A surface made largely of small aliphatic side chains and loops containing glycine and proline poses an awkward chemical problem: it offers plenty of hydrophobic area to bury, but few features to hold a partner in one orientation. Such a site, on an outer membrane protein beta-barrel domain-containing protein, was the target of a 68-residue helical minibinder. All structures and binding effects described here were predicted by computation, and none was measured.

The target sequence was: MKKILLTTTGLIALGMAPAMAADLAARPYTKAPAAAIAINNWTGFYIGAMGGYAQENASGVGSLSGGFAGGTVGYNWQTGALVLGLEADGAWADVGATVGVLGGLASVSDTIRSMGTVRGRIGYAFDQVLIYGTGGYAWADNRLTATALGVSISDSQFHSGWTVGAGVEVMFAPKWSVKAEYLYRSFESQNYFAGIIPPGIASGTLNLNSVQVGVNYHF

The starting binder was: DDEDEKELKKYLKNVKTAAENLIEAIEELAKADGGDEEEIEKALKAVAFAIIVLMLHTVQVVLHLRRQ

Here is the predicted structure of the unmutated complex.
Amino acid sequence: MKKILLTTTGLIALGMAPAMAADLAARPYTKAPAAAIAINNWTGFYIGAMGGYAQENASGVGSLSGGFAGGTVGYNWQTGALVLGLEADGAWADVGATVGVLGGLASVSDTIRSMGTVRGRIGYAFDQVLIYGTGGYAWADNRLTATALGVSISDSQFHSGWTVGAGVEVMFAPKWSVKAEYLYRSFESQNYFAGIIPPGIASGTLNLNSVQVGVNYHF
Amino acid sequence: DDEDEKELKKYLKNVKTAAENLIEAIEELAKADGGDEEEIEKALKAVAFAIIVLMLHTVQVVLHLRRQ
Repeated sequence: MKKILLTTTGLIALGMAPAMAADLAARPYTKAPAAAIAINNWTGFYIGAMGGYAQENASGVGSLSGGFAGGTVGYNWQTGALVLGLEADGAWADVGATVGVLGGLASVSDTIRSMGTVRGRIGYAFDQVLIYGTGGYAWADNRLTATALGVSISDSQFHSGWTVGAGVEVMFAPKWSVKAEYLYRSFESQNYFAGIIPPGIASGTLNLNSVQVGVNYHF
Repeated sequence: DDEDEKELKKYLKNVKTAAENLIEAIEELAKADGGDEEEIEKALKAVAFAIIVLMLHTVQVVLHLRRQ
């Protein structure tokens, strides 16, 4: 008796499923307004300006920190709510630290003077808002300066690395957007002053956390 | 771990050598006392450079320790 009831209930439920599927298929175009809202907001080239603040992911004396500002170029391709993008940026930077000794008669200064990225973006567009993840290649030009008794020597090294992050971008006017991003950057070690103190000073991996804002013009 | 200790001992030996070279530069400055201005200035610049080299080797040790 219980098996017959379970079988009968199953047959009734199966008999109603085609009607439910047909009803769902009969309501197709009421969904088009939402898709139409998102279709062309983000596709195209863009150019912009950005600035931010970076801090080394290390504790203790001599940790790098500071600001940066620069420019951005990119291209987005939107299909529905999905946005795929490619972005490049470059910035002047003053991300550094200085450590003094001997009452200021001697010091060591370490400063990232420029940096940039080439990144992909994957985002979800909702009305005027794009939320996204991003990652790719990062570079930095770092200068190490040693000073004693008024005499200074410097060495600059180019660091390559990677970056990952996330952000939000909002169209606040036709063709104009503002973004806020968090990026983590990790740079390979380089040797400094190798000609003076062979084999040189290995900087170690340089890891930065940064926040940045920017304004983009979309073509 | 044994490779990290060996590397640290090498860096500390470099600090010691740089300190010895600085002492030698100071001794040469003391010998230049009473010489002409060119001899004194050359000796002072040698002391400054020896201080810089000592600082660079010290930074090398500090950065090695921070990577641990």

The binder met the target through its second helix and the short tail beyond it. Each variant was made by mutating the best binder so far, termed the reference, which was initially the starting design.

In silico, L56I left affinity for the target about the same. Leu56, in the binder's second helix, had rested against target Phe193 and Ile201. Isoleucine kept both and reached target Ile153, Ile196 and Ile197, but the binder shifted and gave up contacts elsewhere, suggesting an even exchange of hydrophobic surface. The mutation was not retained.

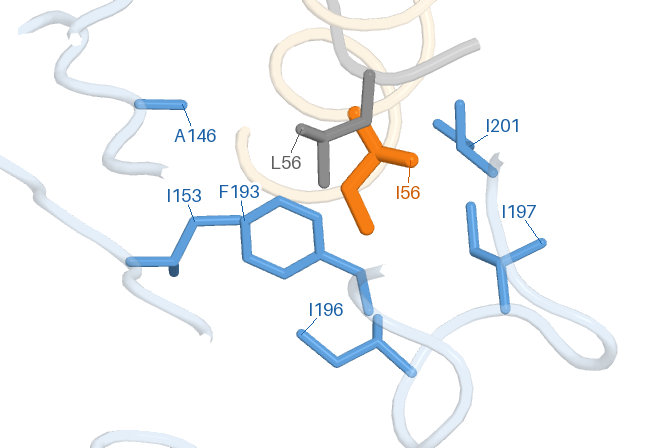
L56I, with the old side chain in gray, the new one in orange and target residues, including Ile153, Phe193 and Ile201, in blue. In every panel, a dashed line is a polar contact in that particular model; some don't hold up in repeat predictions, and the text doesn't count them.

The predicted interaction between the target and the A48L variant was essentially unaffected. Binder Ala48, two turns earlier, had nestled against target Leu149 and Val151, whereas leucine met only Val151 in a shifted pose. The extra bulk appeared to move the helix without improving its fit, and alanine stayed.

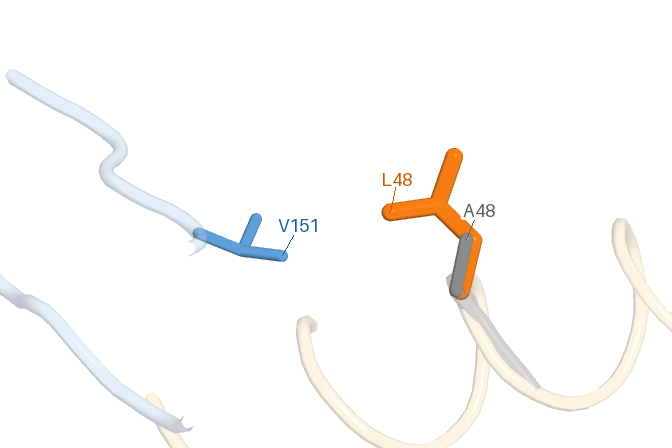
A48L beside target Val151, with the old binder superimposed on the new pose.

In simulations of the complex, the I52Y variant bound about as favorably as the reference. Binder Ile52 had lain across target Ala148, Val151 and Ile153, of which tyrosine kept only the last. As the helix shifted, binder Met55 picked up all three, which may have compensated. The reference stood.

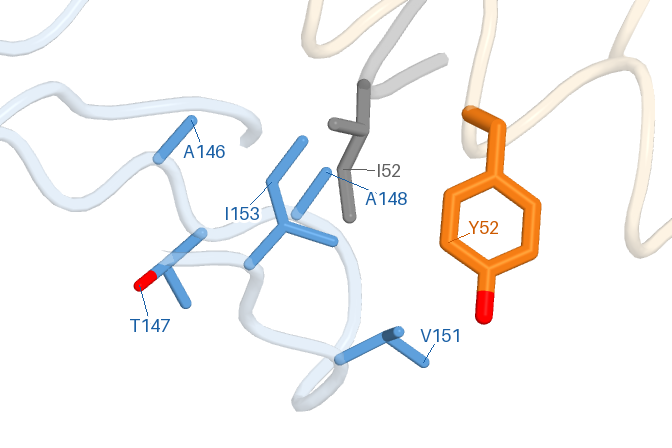
I52Y among target Ala146, Thr147, Ala148, Val151 and Ile153.

Together, R66K and R67L made little difference to computed affinity. The arginines, where the binder's helix gives way to its tail, had donated hydrogen bonds to the backbone of target Val61 and Ala202, respectively, and neither replacement found a lasting partner. Competition from water may make such peripheral bonds worth little. Neither mutation was kept.

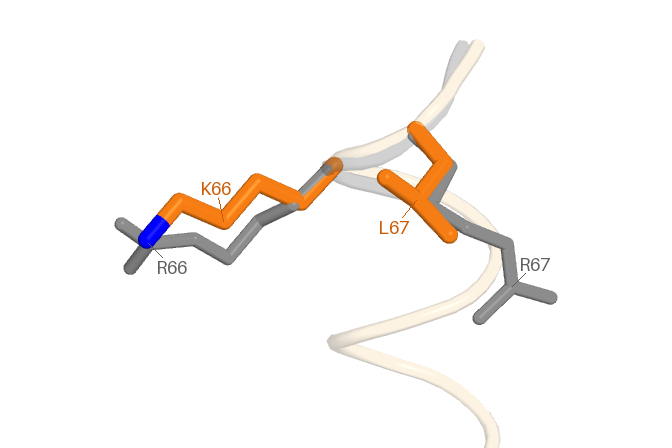
R66K and R67L, with the old binder superimposed on the new pose and no target residue near enough to draw.

The modelled interaction was largely indifferent to A48G. Without its methyl group, binder position 48 only grazed target Leu149, Val151 and nearby Ala148, although binder Lys45 came to lean on Val151 and perhaps made up the loss. Alanine again remained.

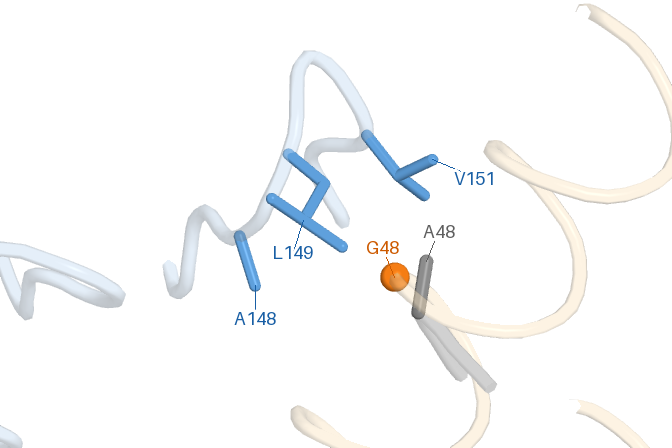
A48G facing target Ala148, Leu149 and Val151.

The H57N variant was predicted to bind about as well as the reference. The ring of binder His57 had lain against Ile197 in a target loop, which the smaller asparagine scarcely reached. That ring contact therefore seemed to contribute little, and the variant was set aside.

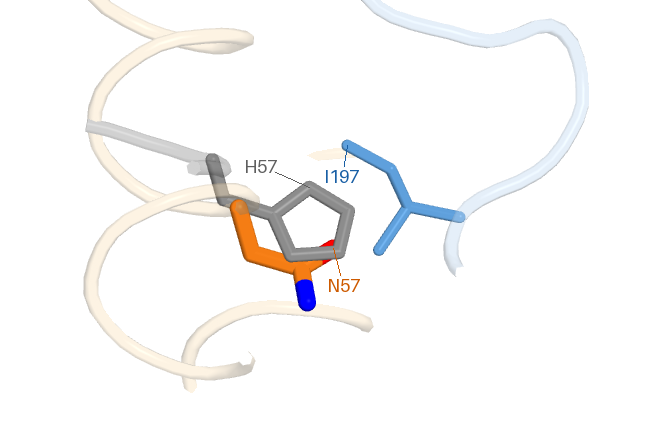
H57N next to target Ile197.

In silico, R66Q did not appreciably alter affinity. Glutamine lost the hydrogen bond from binder Arg66 to the backbone of target Val61 and formed nothing steady in its place. As with lysine, the bond appeared dispensable in this background, and the reference was unchanged.

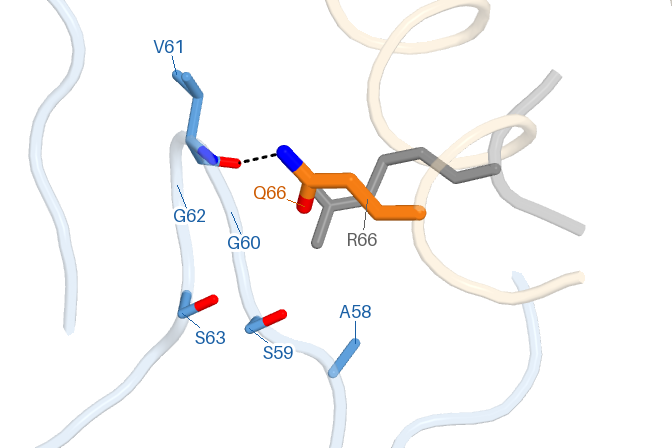
R66Q near the target loop from Ala58 to Ser63.

The computed interaction neither benefited nor suffered noticeably from I51V combined with L56V. Shortening binder residue 51 withdrew it from target Ala148 and Leu149, while binder Val56 kept target Phe193 and Ile201 and added Ile196 and Ile197. The pose also shifted, and the two mutations' effects could not be separated. Both were dropped.

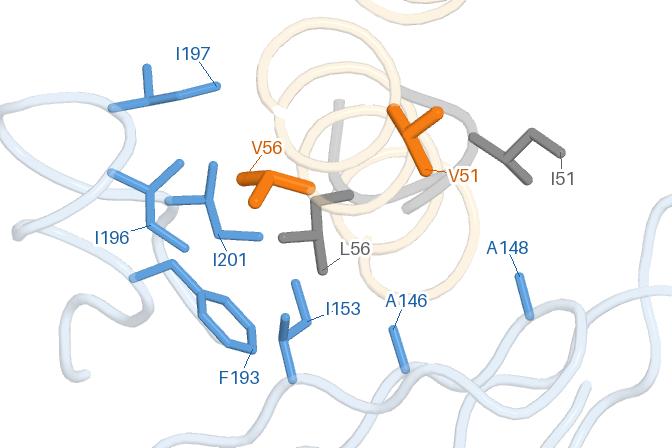
I51V and L56V with target residues including Ala148, Phe193, Ile196 and Ile201.

In the modelled complex, the variant carrying Q60V and R67D bound roughly as favorably as the reference. Binder position 60 exchanged a hydrogen bond to the backbone of target Gly200 for nonpolar contact with Ile201, while binder Asp67 lost the arginine's bond to target Ala202. The new packing may have balanced the losses, or those bonds may have been weak. The pair was not adopted.

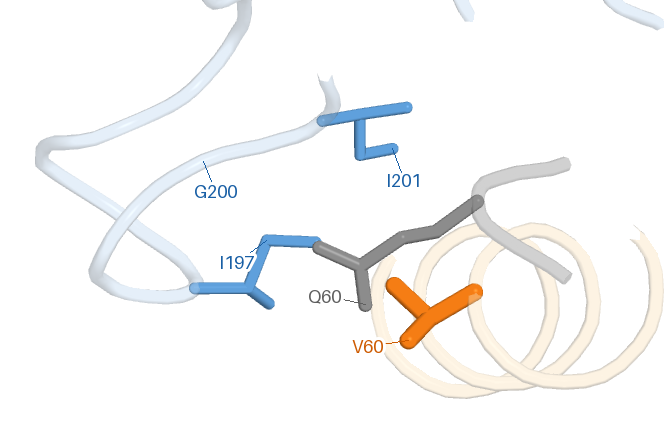
Q60V beside target Ile197, Gly200 and Ile201.

In silico, E27D together with L44Y raised affinity for the target. Binder position 27, on the first helix, had no stable contact with either acid in place. Leu44, on the binder's second helix, had also lacked one, but tyrosine reached target Leu149, lying against it and hydrogen-bonding to its backbone. A ring tipped with a hydroxyl suits a loop that presents both a hydrocarbon side chain and free peptide groups. Binder Ile52 meanwhile lost touch with target Val151. Tyrosine was the likelier source of the gain, although no variant isolated it, and both mutations entered the new reference.

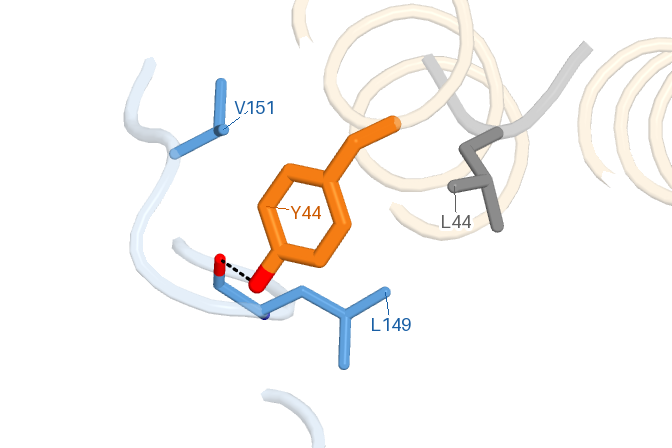
L44Y with target Leu149 and Val151.

The predicted interaction benefited from H57R. Like histidine, binder Arg57 lay against target Ile197, but it also donated a hydrogen bond to the backbone of target Pro198. Proline offers a carbonyl acceptor, and the long arginine side chain could plausibly reach it where histidine and asparagine had not. This variant became the reference.

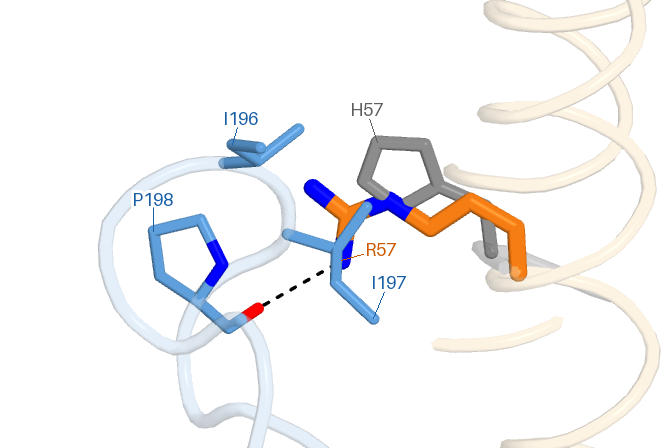
H57R alongside target Ile196, Ile197 and Pro198.

In simulations, the G35K variant bound about as favorably as this reference. Position 35 lies in the loop between the binder's helices, where neither glycine nor lysine engaged the target, so the added charge presumably had nothing to act on. Glycine was retained.

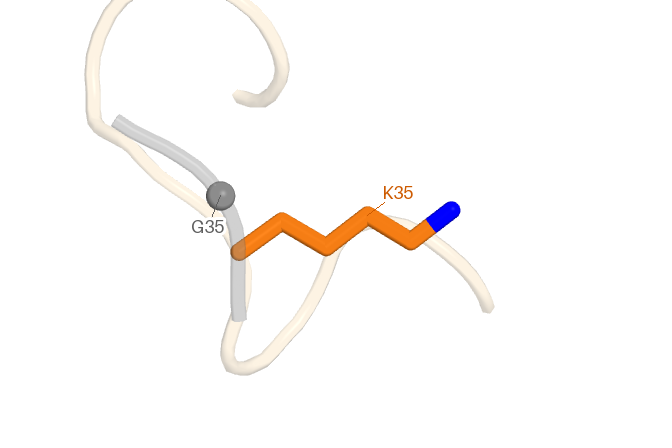
G35K, with no target residue near enough to draw.

The I52F mutation sharply lowered computed affinity. Binder Ile52 had by then been seated on target Ala146, Thr147, Ala148 and Ile153, whereas the phenylalanine variant could not be placed reliably on the target. A rigid ring might fit that strand surface poorly, yet tyrosine had been tolerated in the starting design, so size alone was no explanation. The cause remained unresolved, and the mutation was rejected.

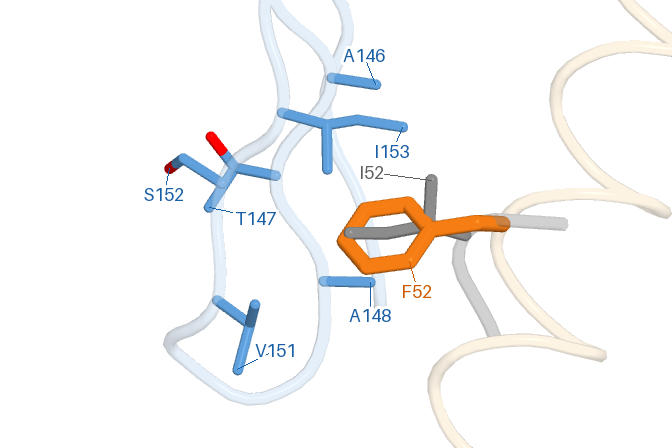
I52F with target Ala146 to Ala148 and Val151 to Ile153.

The modelled interaction suffered with R57K. Lysine preserved both the positive charge and the contact with target Ile197, but lost the bond to the Pro198 backbone. This suggested that the reach and hydrogen-bonding geometry of the guanidinium group mattered more than charge, and the binder kept Arg57.

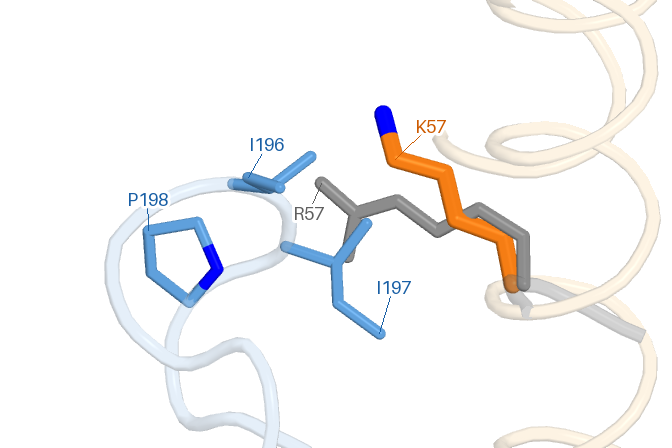
R57K alongside target Ile196, Ile197 and Pro198.

The L56Y variant was predicted to bind less favorably than the reference. Binder Leu56 had contacted target Phe193, Ile197 and Ile201. Tyrosine kept these, added Ile196 and hydrogen-bonded to the Ile197 backbone, but the binder adopted a different pose. Since isoleucine and valine had been accommodated, the larger ring probably won its local contacts at the expense of the overall fit. Leucine stayed.

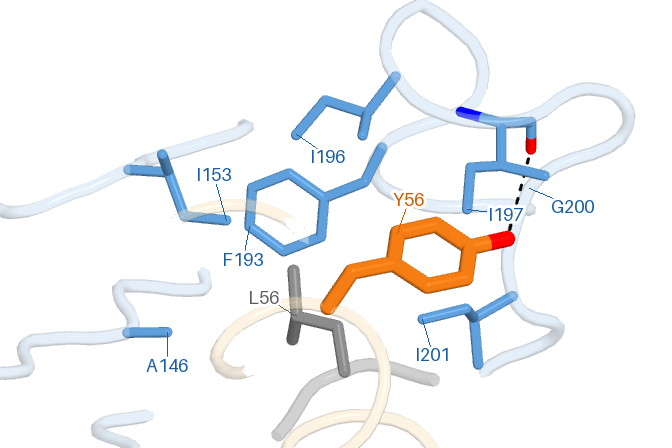
L56Y among target residues including Phe193, Ile196, Ile197 and Ile201.

In silico, V59Y greatly raised affinity. Binder Val59, about a turn beyond Leu56, had touched only target Ile201. Tyrosine instead extended to the target's strands, settling against Val108, Asp110 and Leu144 and forming a hydrogen bond with Asp110. A carboxylate beside aliphatic residues is a natural partner for a phenol, which can cover the nonpolar surface while donating a bond to the acid, and this match likely underlay the gain. The pose shifted, bringing binder Ile52, Val53 and Leu56 onto target Val151, Ile197 and Leu144, respectively, while binder Leu56, Arg57 and Gln60 each gave up an interaction with target Ile197. The variant became the reference.

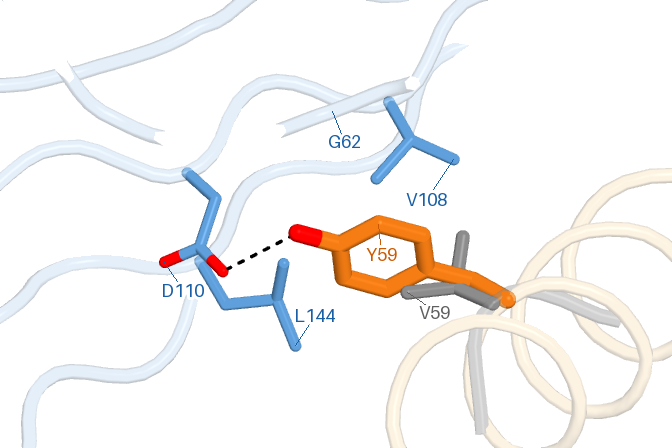
V59Y with target Gly62, Val108, Asp110 and Leu144, the old binder superimposed on the new pose.

The predicted interaction was little affected by L63Q. Leu63, late in the binder's second helix, had rested on target Ser203, whereas glutamine merely brushed that residue, Gly62 and Asp110. Binder Arg66 gained bonds to the backbone of target Ala58 and Ser59 as binder Arg67 left target Thr205 and Leu206, changes that may have cancelled. The mutation was not kept.

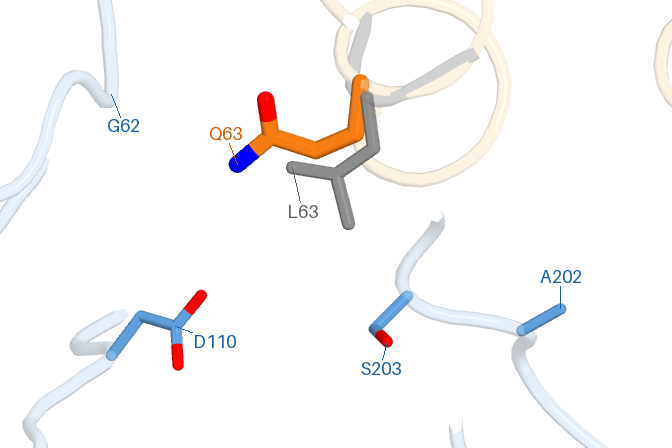
L63Q near target Gly62, Asp110, Ala202 and Ser203.

In simulations, the A46G variant bound much as the reference did. Binder position 46 lies in the second helix but made no persistent target contact with either residue. Any loss of helical stability from glycine was not evident in the outcome, and alanine was retained.

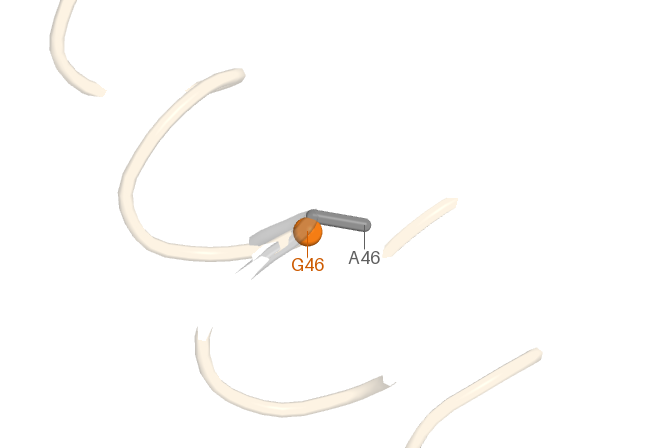
A46G, with no target residue near enough to draw.

The best design overall thus carried E27D, L44Y, H57R and V59Y. It was predicted to bind far more favorably than the starting binder, through a confidently modelled interface.

Its sequence was: DDEDEKELKKYLKNVKTAAENLIEAIDELAKADGGDEEEIEKAYKAVAFAIIVLMLRTYQVVLHLRRQ

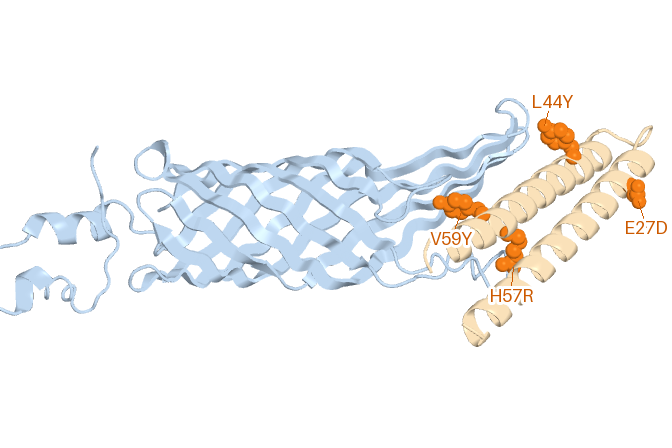
The whole final complex, with the target in pale blue, the binder in pale orange and side chains that differ from the start as orange spheres.

Against this target, the predictions favored a helix with a nonpolar central face, supplemented by side chains that both bury surface and donate hydrogen bonds. Binder Ala48, Ile51, Ile52, Met55 and Leu56 formed that face, covering target Ala106 to Val108, much of Leu144 to Ile153, Phe193 and Ile201. The clearest preference was for tyrosine at binder position 59, paired with target Asp110 and its aliphatic neighbors. Arginine was favored at binder position 57, where it finally bonded to the backbone of target Ile197, Pro198 and Gly200, and tyrosine probably helped at binder position 44, against target Leu149. The mutations tried at binder positions 60, 63, 66 and 67 made little difference, although the final salt bridges from the last two to target Glu56 went untested. The predictions argued against lysine in place of the binder's Arg57, and favored keeping positions 52 and 56 aliphatic, since aromatic rings there were at best neutral and at worst severely costly.